The target was the protein component of bacterial ribonuclease P.

Target sequence: MPSQCFSKVRRLRRRGEFKRVFDLALRTHGRFLSVLMAPNEMGASRLGIVASRKLGDAVRRNRAKRLIREVFRKSSPLLFKSAVDLVVIPRRELFDATYPSLENDFLSAVKRCVARLPADGTR

Starting nanobody, numbered sequentially: EVQLVESGGGLVQPGRSLTLSCAASGFTVSDIYMGWYRQAPGKQRELVAAIIDDMILYADSVKGRFTISRDNAKNSIYLQMNSLRPEDTALYYCAAEDFIDGPAQYWGQGTQVTVSS

Predicted structure:
């Protein structure tokens, strides 16, 4: 089967989009990754990933990005009742994680951010 | 123990320049995400400029006038502010965020910049 199901992840691409998140975001830190979350007015949630060169070579950084895109894609829609922009920053320990532990860490970090967002009624 | 010490603020006339410095201790500035924020009276703090790994970010209001830089030898970051305007008047803060090895956020005490005739 073609990999068509993976084409649905919307991404942050421009520096202005990253700047907005770093300026406004609620920040939470898990064992394997950090999450910065800001509401958006785009009608859909979007993902940016900042994988530092301190994590290793391009192969390692791209593996981290793939894992983060997968956990984001599998996230329950209920976690994002309002559309949000996320910036996810892998920590060094990510490469020691099992997939289930990474997924749980991501969901926990996201839930802590969501709990601090204003009540839904947004644009 | 982490410390950030800003300096270089002052009173200047519109159109002039200032250079802000932020000396860091307790970490290496090349290993951490750093930036400058400002807060004018009665307004929310806003991001002015940041160095995030190899990405440099500026607020739209300062692009082309301000330049952020890093000097690893002095373990410092700088904000060169050219063509200053009265609306740049604010308390300027240095901030550091370590996302990789020890998630923590640090702030300096701030340095005042006043742009007035």
């Amino acid at each position: 089967m073609p990999s068509q199901c993976f084409s649905k992840v919307r991404r942050l691409r421009r520096r202005g989009e990253f700047k907005r998140v770093f300026d406004l975001a609620l920040r939470t830190h898990g064992r394997f990754l950090s999450v910065l979350m800001a509401p958006n007015e785009m009608g859909a949630s979007r993902l940016g990933i900042v994988a530092s060169r301190k994590l290793g070579d391009a192969v390692r950084r791209n593996r981290a990005k793939r894992l983060i895109r997968e956990v984001f894609r599998k996230s329950s829609p209920l976690l994002f009742k309002s559309a949000v922009d996320l910036v996810v920053i892998p920590r060094r320990e990510l490469f020691d994680a099992t997939y289930p532990s990474l997924e749980n860490d991501f969901l926990s970090a996201v839930k802590r951010c969501v709990a601090r967002l204003p009540a839904d009624g947004t644009r | 123990e982490v410390q950030l010490v800003e300096s270089g603020g002052g009173l200047v006339q519109p159109g002039r320049s200032l250079t802000l410095s932020c000396a860091a201790s307790g970490f290496t500035v090349s290993d951490i995400y750093m930036g400058w924020y400002r807060q004018a009276p009665g307004k929310q703090r806003e991001l002015v400029a940041a160095i995030i790994d190899d990405m440099i970010l500026y607020a739209d209001s300062v692009k082309g006038r301000f330049t952020i830089s890093r000097d690893n030898a002095k373990n410092s970051i700088y904000l060169q502010m050219n063509s200053l305007r009265p609306e740049d008047t604010a308390l300027y803060y240095c901030a550091a965020e370590d996302f990789i090895d020890g998630p923590a956020q640090y702030w300096g005490q701030g340095t005042q910049v006043t742009v007035s005739s």

All structures and outcomes here were computed, and none was tested in the lab.

The first mutant, Tyr33Leu in the nanobody's CDR1 loop, ranked worse than the starting design. Tyrosine had rested against the target's Val50 and Ile89, whereas leucine met its Phe22. The nanobody's Ile52 switched from Phe22 to Val50, and its Leu57 picked up Phe22. The smaller side chain may have filled this hydrophobic patch less well, and the starting design remained the current lead.

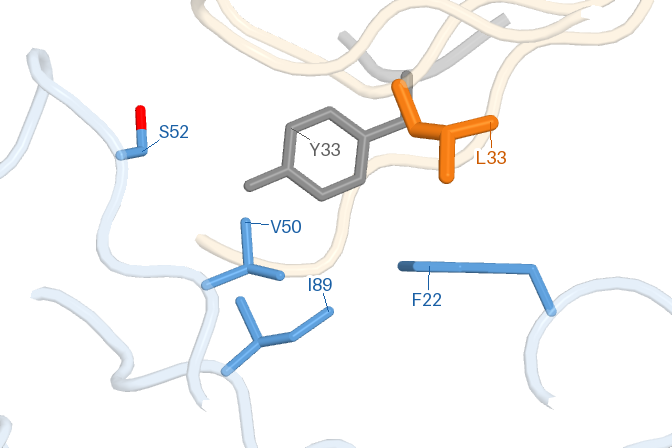
Tyr33Leu, with the old side chain in gray, the new one in orange, and target residues Phe22, Val50, Ser52 and Ile89 in blue. Dashes in these pictures mark polar contacts in a single prediction; the text counts only contacts that most of the models share.

Tyr33Phe, paired with Pro103Leu in CDR3, raised predicted affinity, and this mutant became the current lead. Phe33 also traded the target's Val50 and Ile89 for Phe22, while Leu103 kept proline's contact with target His29. The nanobody's Ile52 added Val50, and its framework residue Leu47 gained contact with Phe22 and a backbone hydrogen bond to target Lys19. Fuller packing around Phe22 may have helped, though neither mutation could be credited alone.

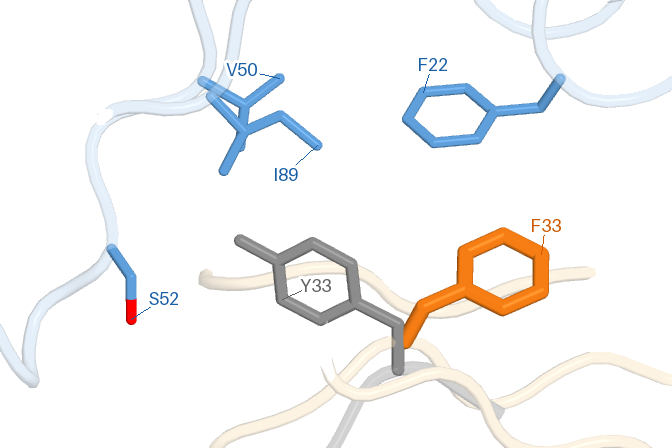
Tyr33Phe beside target residues Phe22, Val50, Ser52 and Ile89.

Gln105Arg in CDR3 scored below the current lead. Glutamine had only grazed the target's Arg27, and the replacement put another positive charge beside it. Repulsion was a plausible cost.

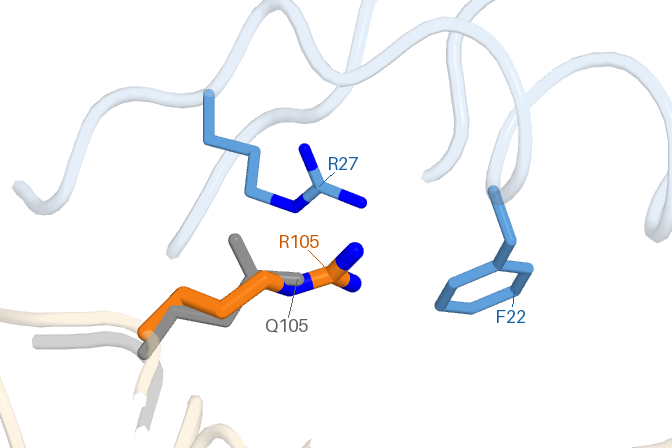
Gln105Arg with target residues Phe22 and Arg27.

With Ile100Arg and Gly102Phe, both in CDR3, predicted affinity fell sharply. Ile100 had lain against the target's Ser52, Lys54 and Arg92, and Gly102 had skimmed its Arg91. The mutant could not be placed reliably on the target, so its contacts were unknown. An arginine among positive neighbors could have been responsible, as could a bulky ring replacing a flexible glycine.

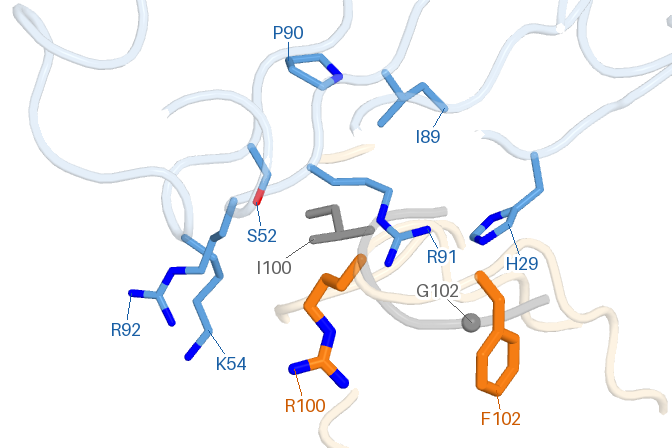
Ile100Arg and Gly102Phe among target residues including Ser52, Lys54, Arg91 and Arg92.

A mutant combining Met55Arg in CDR2 with Gln105Tyr ranked far worse. Met55 had leaned on the target's Phe18, while Gln105 had only a marginal contact with its Arg27. No dependable complex emerged. Replacing a hydrophobic partner for Phe18 with a charge seemed a likely problem, but the tyrosine could not be cleared.

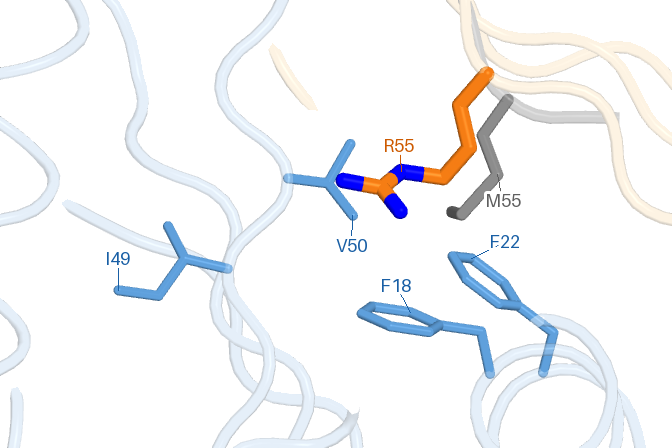
Met55Arg with target residues Phe18, Phe22, Ile49 and Val50.

Asp31Glu and Ile32Glu in CDR1 together lowered predicted affinity. Position 31 stayed against the target's Lys54, and position 32 went from brushing that lysine to forming a salt bridge with it. Nanobody Leu103 also reached target Arg91. However, the nanobody's Leu47 and Leu57 both left target Phe22, and its Phe99 lost a backbone hydrogen bond to target Ser34. The new charge pair apparently did not repay those losses.

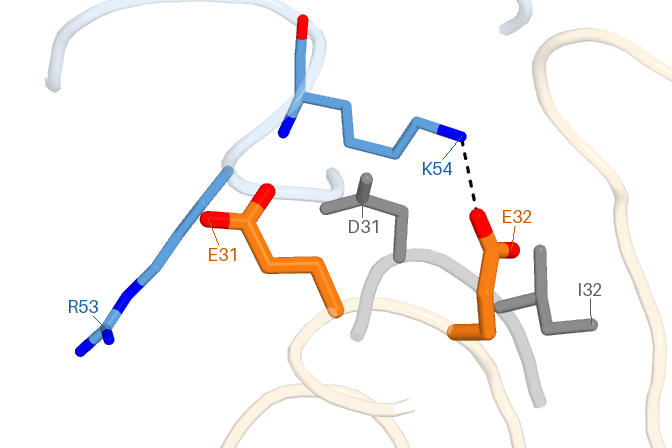
Asp31Glu and Ile32Glu near target residues Arg53 and Lys54.

Leu57Gln in CDR2 with Phe99His in CDR3 scored far below the current lead. Leu57 had nestled among the target's Arg15, Phe18, Lys19 and Phe22. Phe99 had contacted its Phe22, His29, Ser34, Leu36 and Ile89. Both mutations brought polar groups into largely nonpolar packing, which may explain why no trustworthy binding arrangement was found.

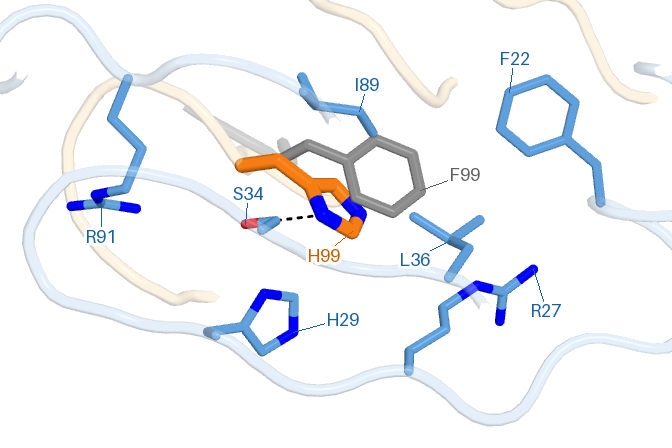
Phe99His among target residues including Phe22, His29, Ser34, Leu36 and Ile89.

When Asp31Gln was combined with Ala59Tyr in CDR2, predicted affinity dropped steeply. Asp31 had sat against the target's Lys54, and Ala59 had just reached its Lys19. The mutant's placement was too uncertain to give new contacts. Losing a negative charge near one lysine or crowding the other were both possible causes.

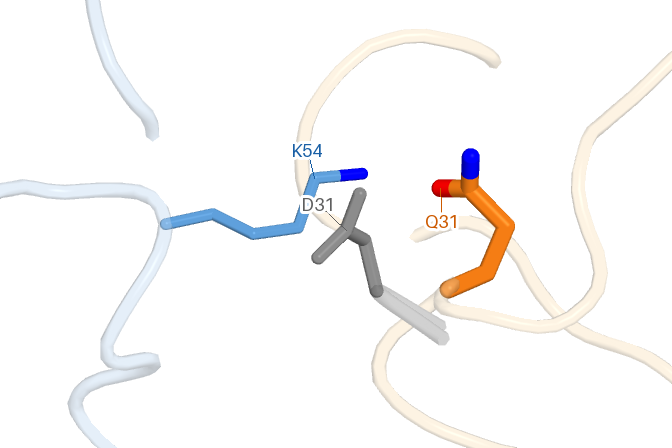
Asp31Gln beside target residue Lys54.

Asp31Asn with Met55Gln ranked far worse. Asn31 kept the contact with target Lys54 and added a hydrogen bond, but Gln55 gave up target Phe18 and scarcely reached Arg15. Nanobody Leu57 lost Phe22, and Phe99 lost its hydrogen bond to target Ser34, although nanobody Ile32 and Leu103 gained the target's Val50 and Arg91, respectively. The lost charge and hydrophobic packing probably outweighed the additions.

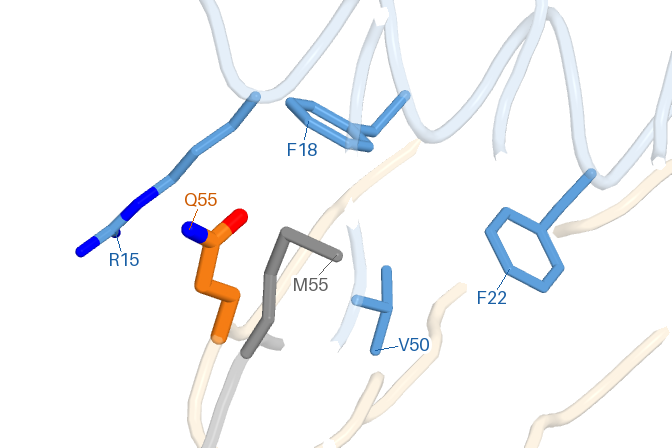
Met55Gln with target residues Arg15, Phe18, Phe22 and Val50.

Met55Trp, together with Asp98Tyr in CDR3, brought a large fall in predicted affinity. The pair replaced the methionine on target Phe18 and removed the aspartate that formed a salt bridge with target Lys54. The modelled complex was unreliable, leaving excess bulk and lost charge as untested explanations.

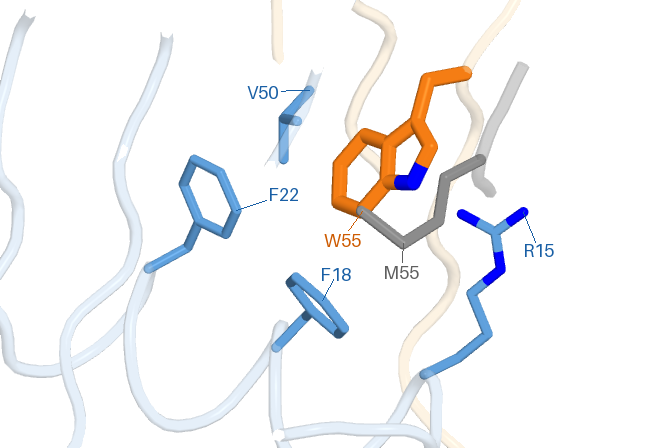
Met55Trp with target residues Arg15, Phe18, Phe22 and Val50.

On its own, Leu57Phe scored far below the current lead. Phenylalanine touched the same target residues as leucine, namely Arg15, Phe18, Lys19 and Phe22, so the contacts did not explain the drop. Perhaps a broad, flat ring fitted this spot less well than a compact, branched side chain.

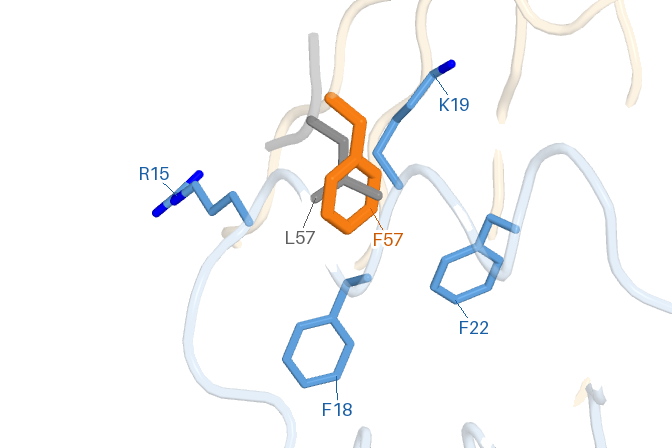
Leu57Phe among target residues Arg15, Phe18, Lys19 and Phe22.

The reversion Phe33Tyr, combined with Asp53Ala in CDR2, ranked much worse. Tyrosine lost phenylalanine's contact with target Phe22 and found no stable replacement. Asp53 had pressed against the target's Ser52 and Arg53 and hydrogen-bonded to the Arg53 backbone, whereas alanine merely skirted Val50, Ala51 and Ser52. Nanobody Leu103 gained target Arg91, but Leu47 lost target Phe22, and the backbone hydrogen bonds to target Lys19 and Ser34 disappeared. Either mutation could have contributed.

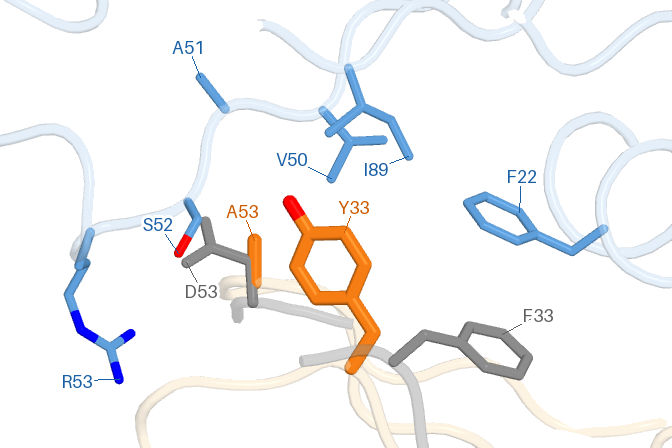
Asp53Ala and Phe33Tyr with target residues including Phe22, Val50, Ser52 and Arg53.

Asp53Gln alone cut predicted affinity sharply, and no credible bound structure emerged. Glutamine can form hydrogen bonds, but it is longer than aspartate and neutral. That suggested the bond to the target's Arg53 backbone depended on aspartate's short reach, its charge, or both.

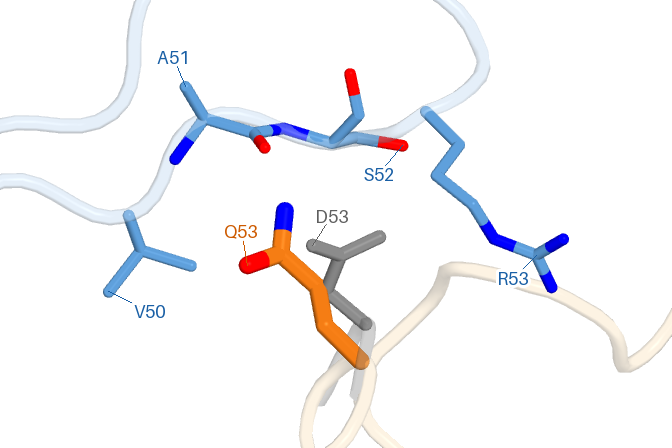
Asp53Gln beside target residues Val50, Ala51, Ser52 and Arg53.

Ile32Val in CDR1 scored above the current lead and took its place. Isoleucine had made only glancing contact with target Lys54, and the smaller valine had no consistent target partner. Elsewhere, the nanobody's Met55 gained contact with target Arg15. The benefit was probably indirect, perhaps through how the neighboring loops settled.

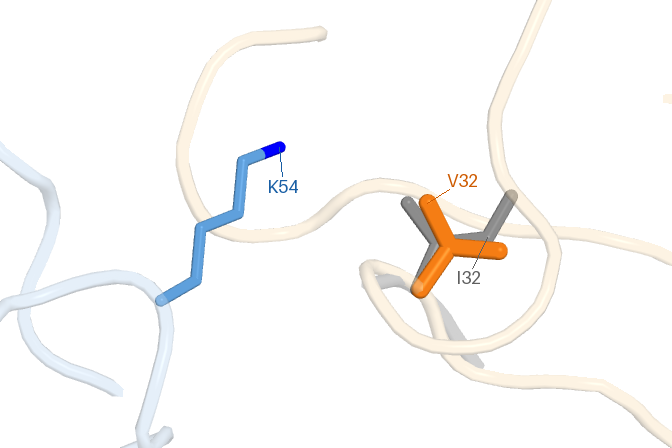
Ile32Val with target residue Lys54.

Gln105Arg, now tried with Val32 in place, ranked worse. A faint contact with target Arg27 again became a close approach between like charges, and this time the nanobody's Leu103 also lost target His29.

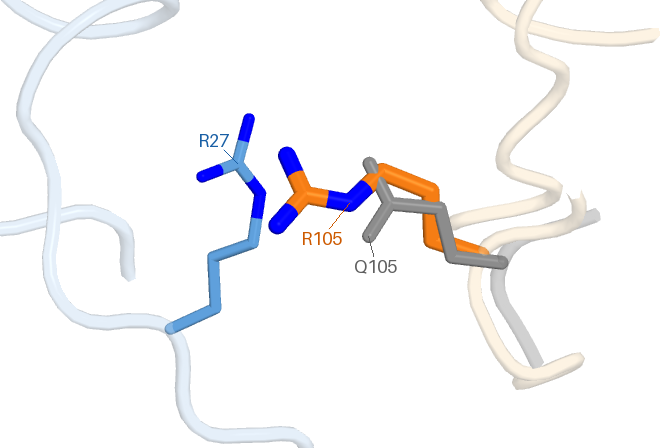
Gln105Arg beside target residue Arg27.

With Asp53Glu and Phe99Ile, predicted affinity fell a long way, and the nanobody had no well-defined position on the target. Glutamate kept the charge but lengthened the side chain that had bonded to the target's Arg53 backbone. Isoleucine removed the ring that had spanned its Phe22, His29, Leu36 and Ile89. Either change in shape could have spoiled the fit.

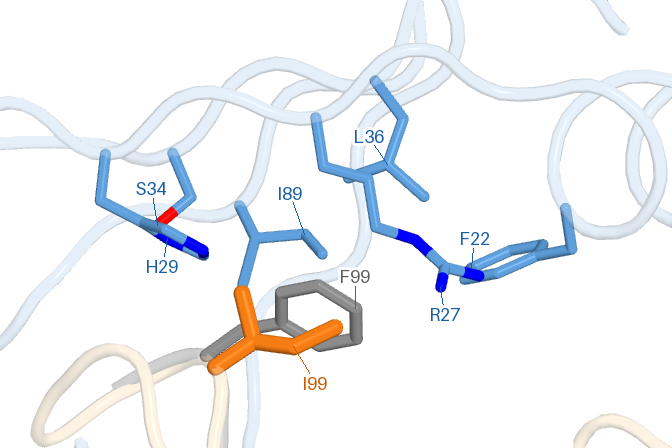
Phe99Ile among target residues including Phe22, His29, Ser34, Leu36 and Ile89.

When Gly102Ser accompanied Gln105Arg in CDR3, predicted affinity rose, and both were carried into the current lead. Glycine had grazed target Arg91, serine made no lasting target contact, and Arg105 still sat near target Arg27. The nanobody's Leu103 gained Arg91, while its Ile100 lost target Arg92. Since Gln105Arg alone had ranked worse on the same background, serine made the difference, at least alongside Arg105. It may have restrained the loop in a useful shape.

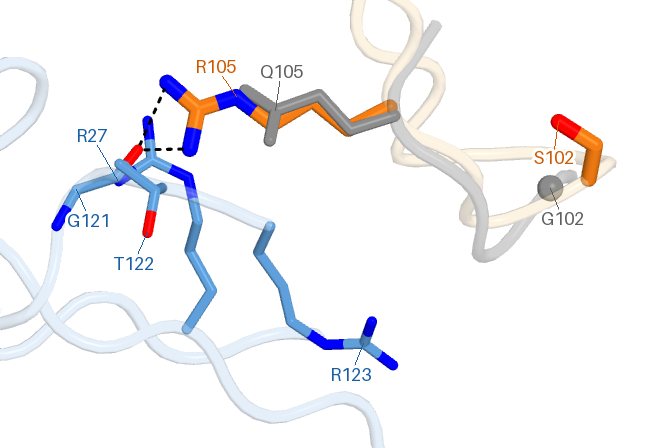
Gln105Arg and Gly102Ser with target residues Arg27, Gly121, Thr122 and Arg123.

Phe99Met with Arg105Leu scored far below the current lead. Methionine retained the target's Phe22, Leu36 and Ile89 and made a backbone hydrogen bond to Ser34, but lost the ring's packing against His29 and Ser34. Leu105 removed the like charge near target Arg27 without finding a steady partner, and nanobody Asp101 gained a backbone hydrogen bond to target Arg91. The missing ring was a likely cause, though the two mutations were not separated.

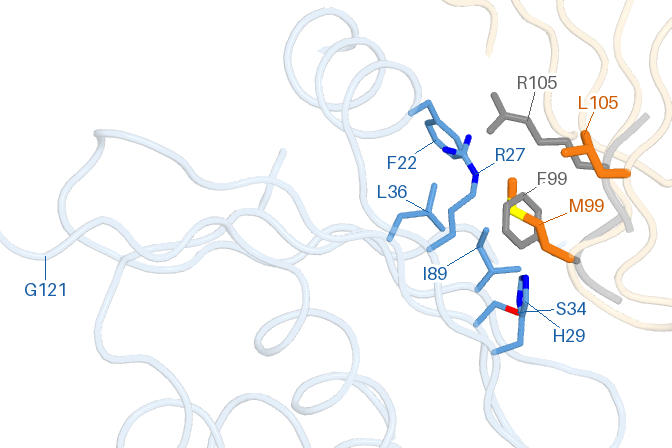
Phe99Met and Arg105Leu with target residues including Phe22, Arg27, His29, Ser34, Leu36 and Ile89.

The best design overall carried Ile32Val, Tyr33Phe, Gly102Ser, Pro103Leu and Gln105Arg. It ranked far better than the starting nanobody, and its interface was predicted with confidence.

Final sequence: EVQLVESGGGLVQPGRSLTLSCAASGFTVSDVFMGWYRQAPGKQRELVAAIIDDMILYADSVKGRFTISRDNAKNSIYLQMNSLRPEDTALYYCAAEDFIDSLARYWGQGTQVTVSS

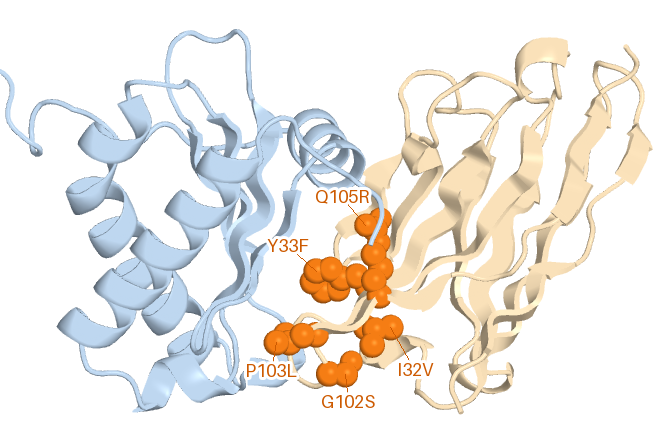
The whole final complex, with the target in pale blue, the nanobody in pale orange, and side chains that differ from the start as orange spheres.

The predictions favored a binder that covered the target's hydrophobic surface around Phe18 and Phe22, using nanobody Phe33, Leu47, Ile52, Met55, Leu57 and Phe99. Shape appeared to matter as much as hydrophobicity: position 57 preferred leucine to phenylalanine, while the ring at 99 also reached the target's His29, Leu36 and Ile89. Every mutant replacing Met55 or Phe99 ranked far worse, though each carried a second mutation.

Around that patch, the favored designs met a positive surface with acidic side chains. Nanobody Asp54 paired with target Arg53, Glu97 with target Arg27, and Asp101 with target Lys54 and Arg92. The nanobody's Asp31 lay against Lys54, and its short Asp53 bonded to the Arg53 backbone. At the margins, the predictions favored a small valine at 32, serine at 102 alongside Arg105, and, together with Phe33, a leucine at 103 against the target's His29 and Arg91. They argued against putting polar or oversized residues into the hydrophobic patch, replacing Asp53, removing acidic residues near target Lys54, or adding positive charge beside the target's arginines without a compensating change.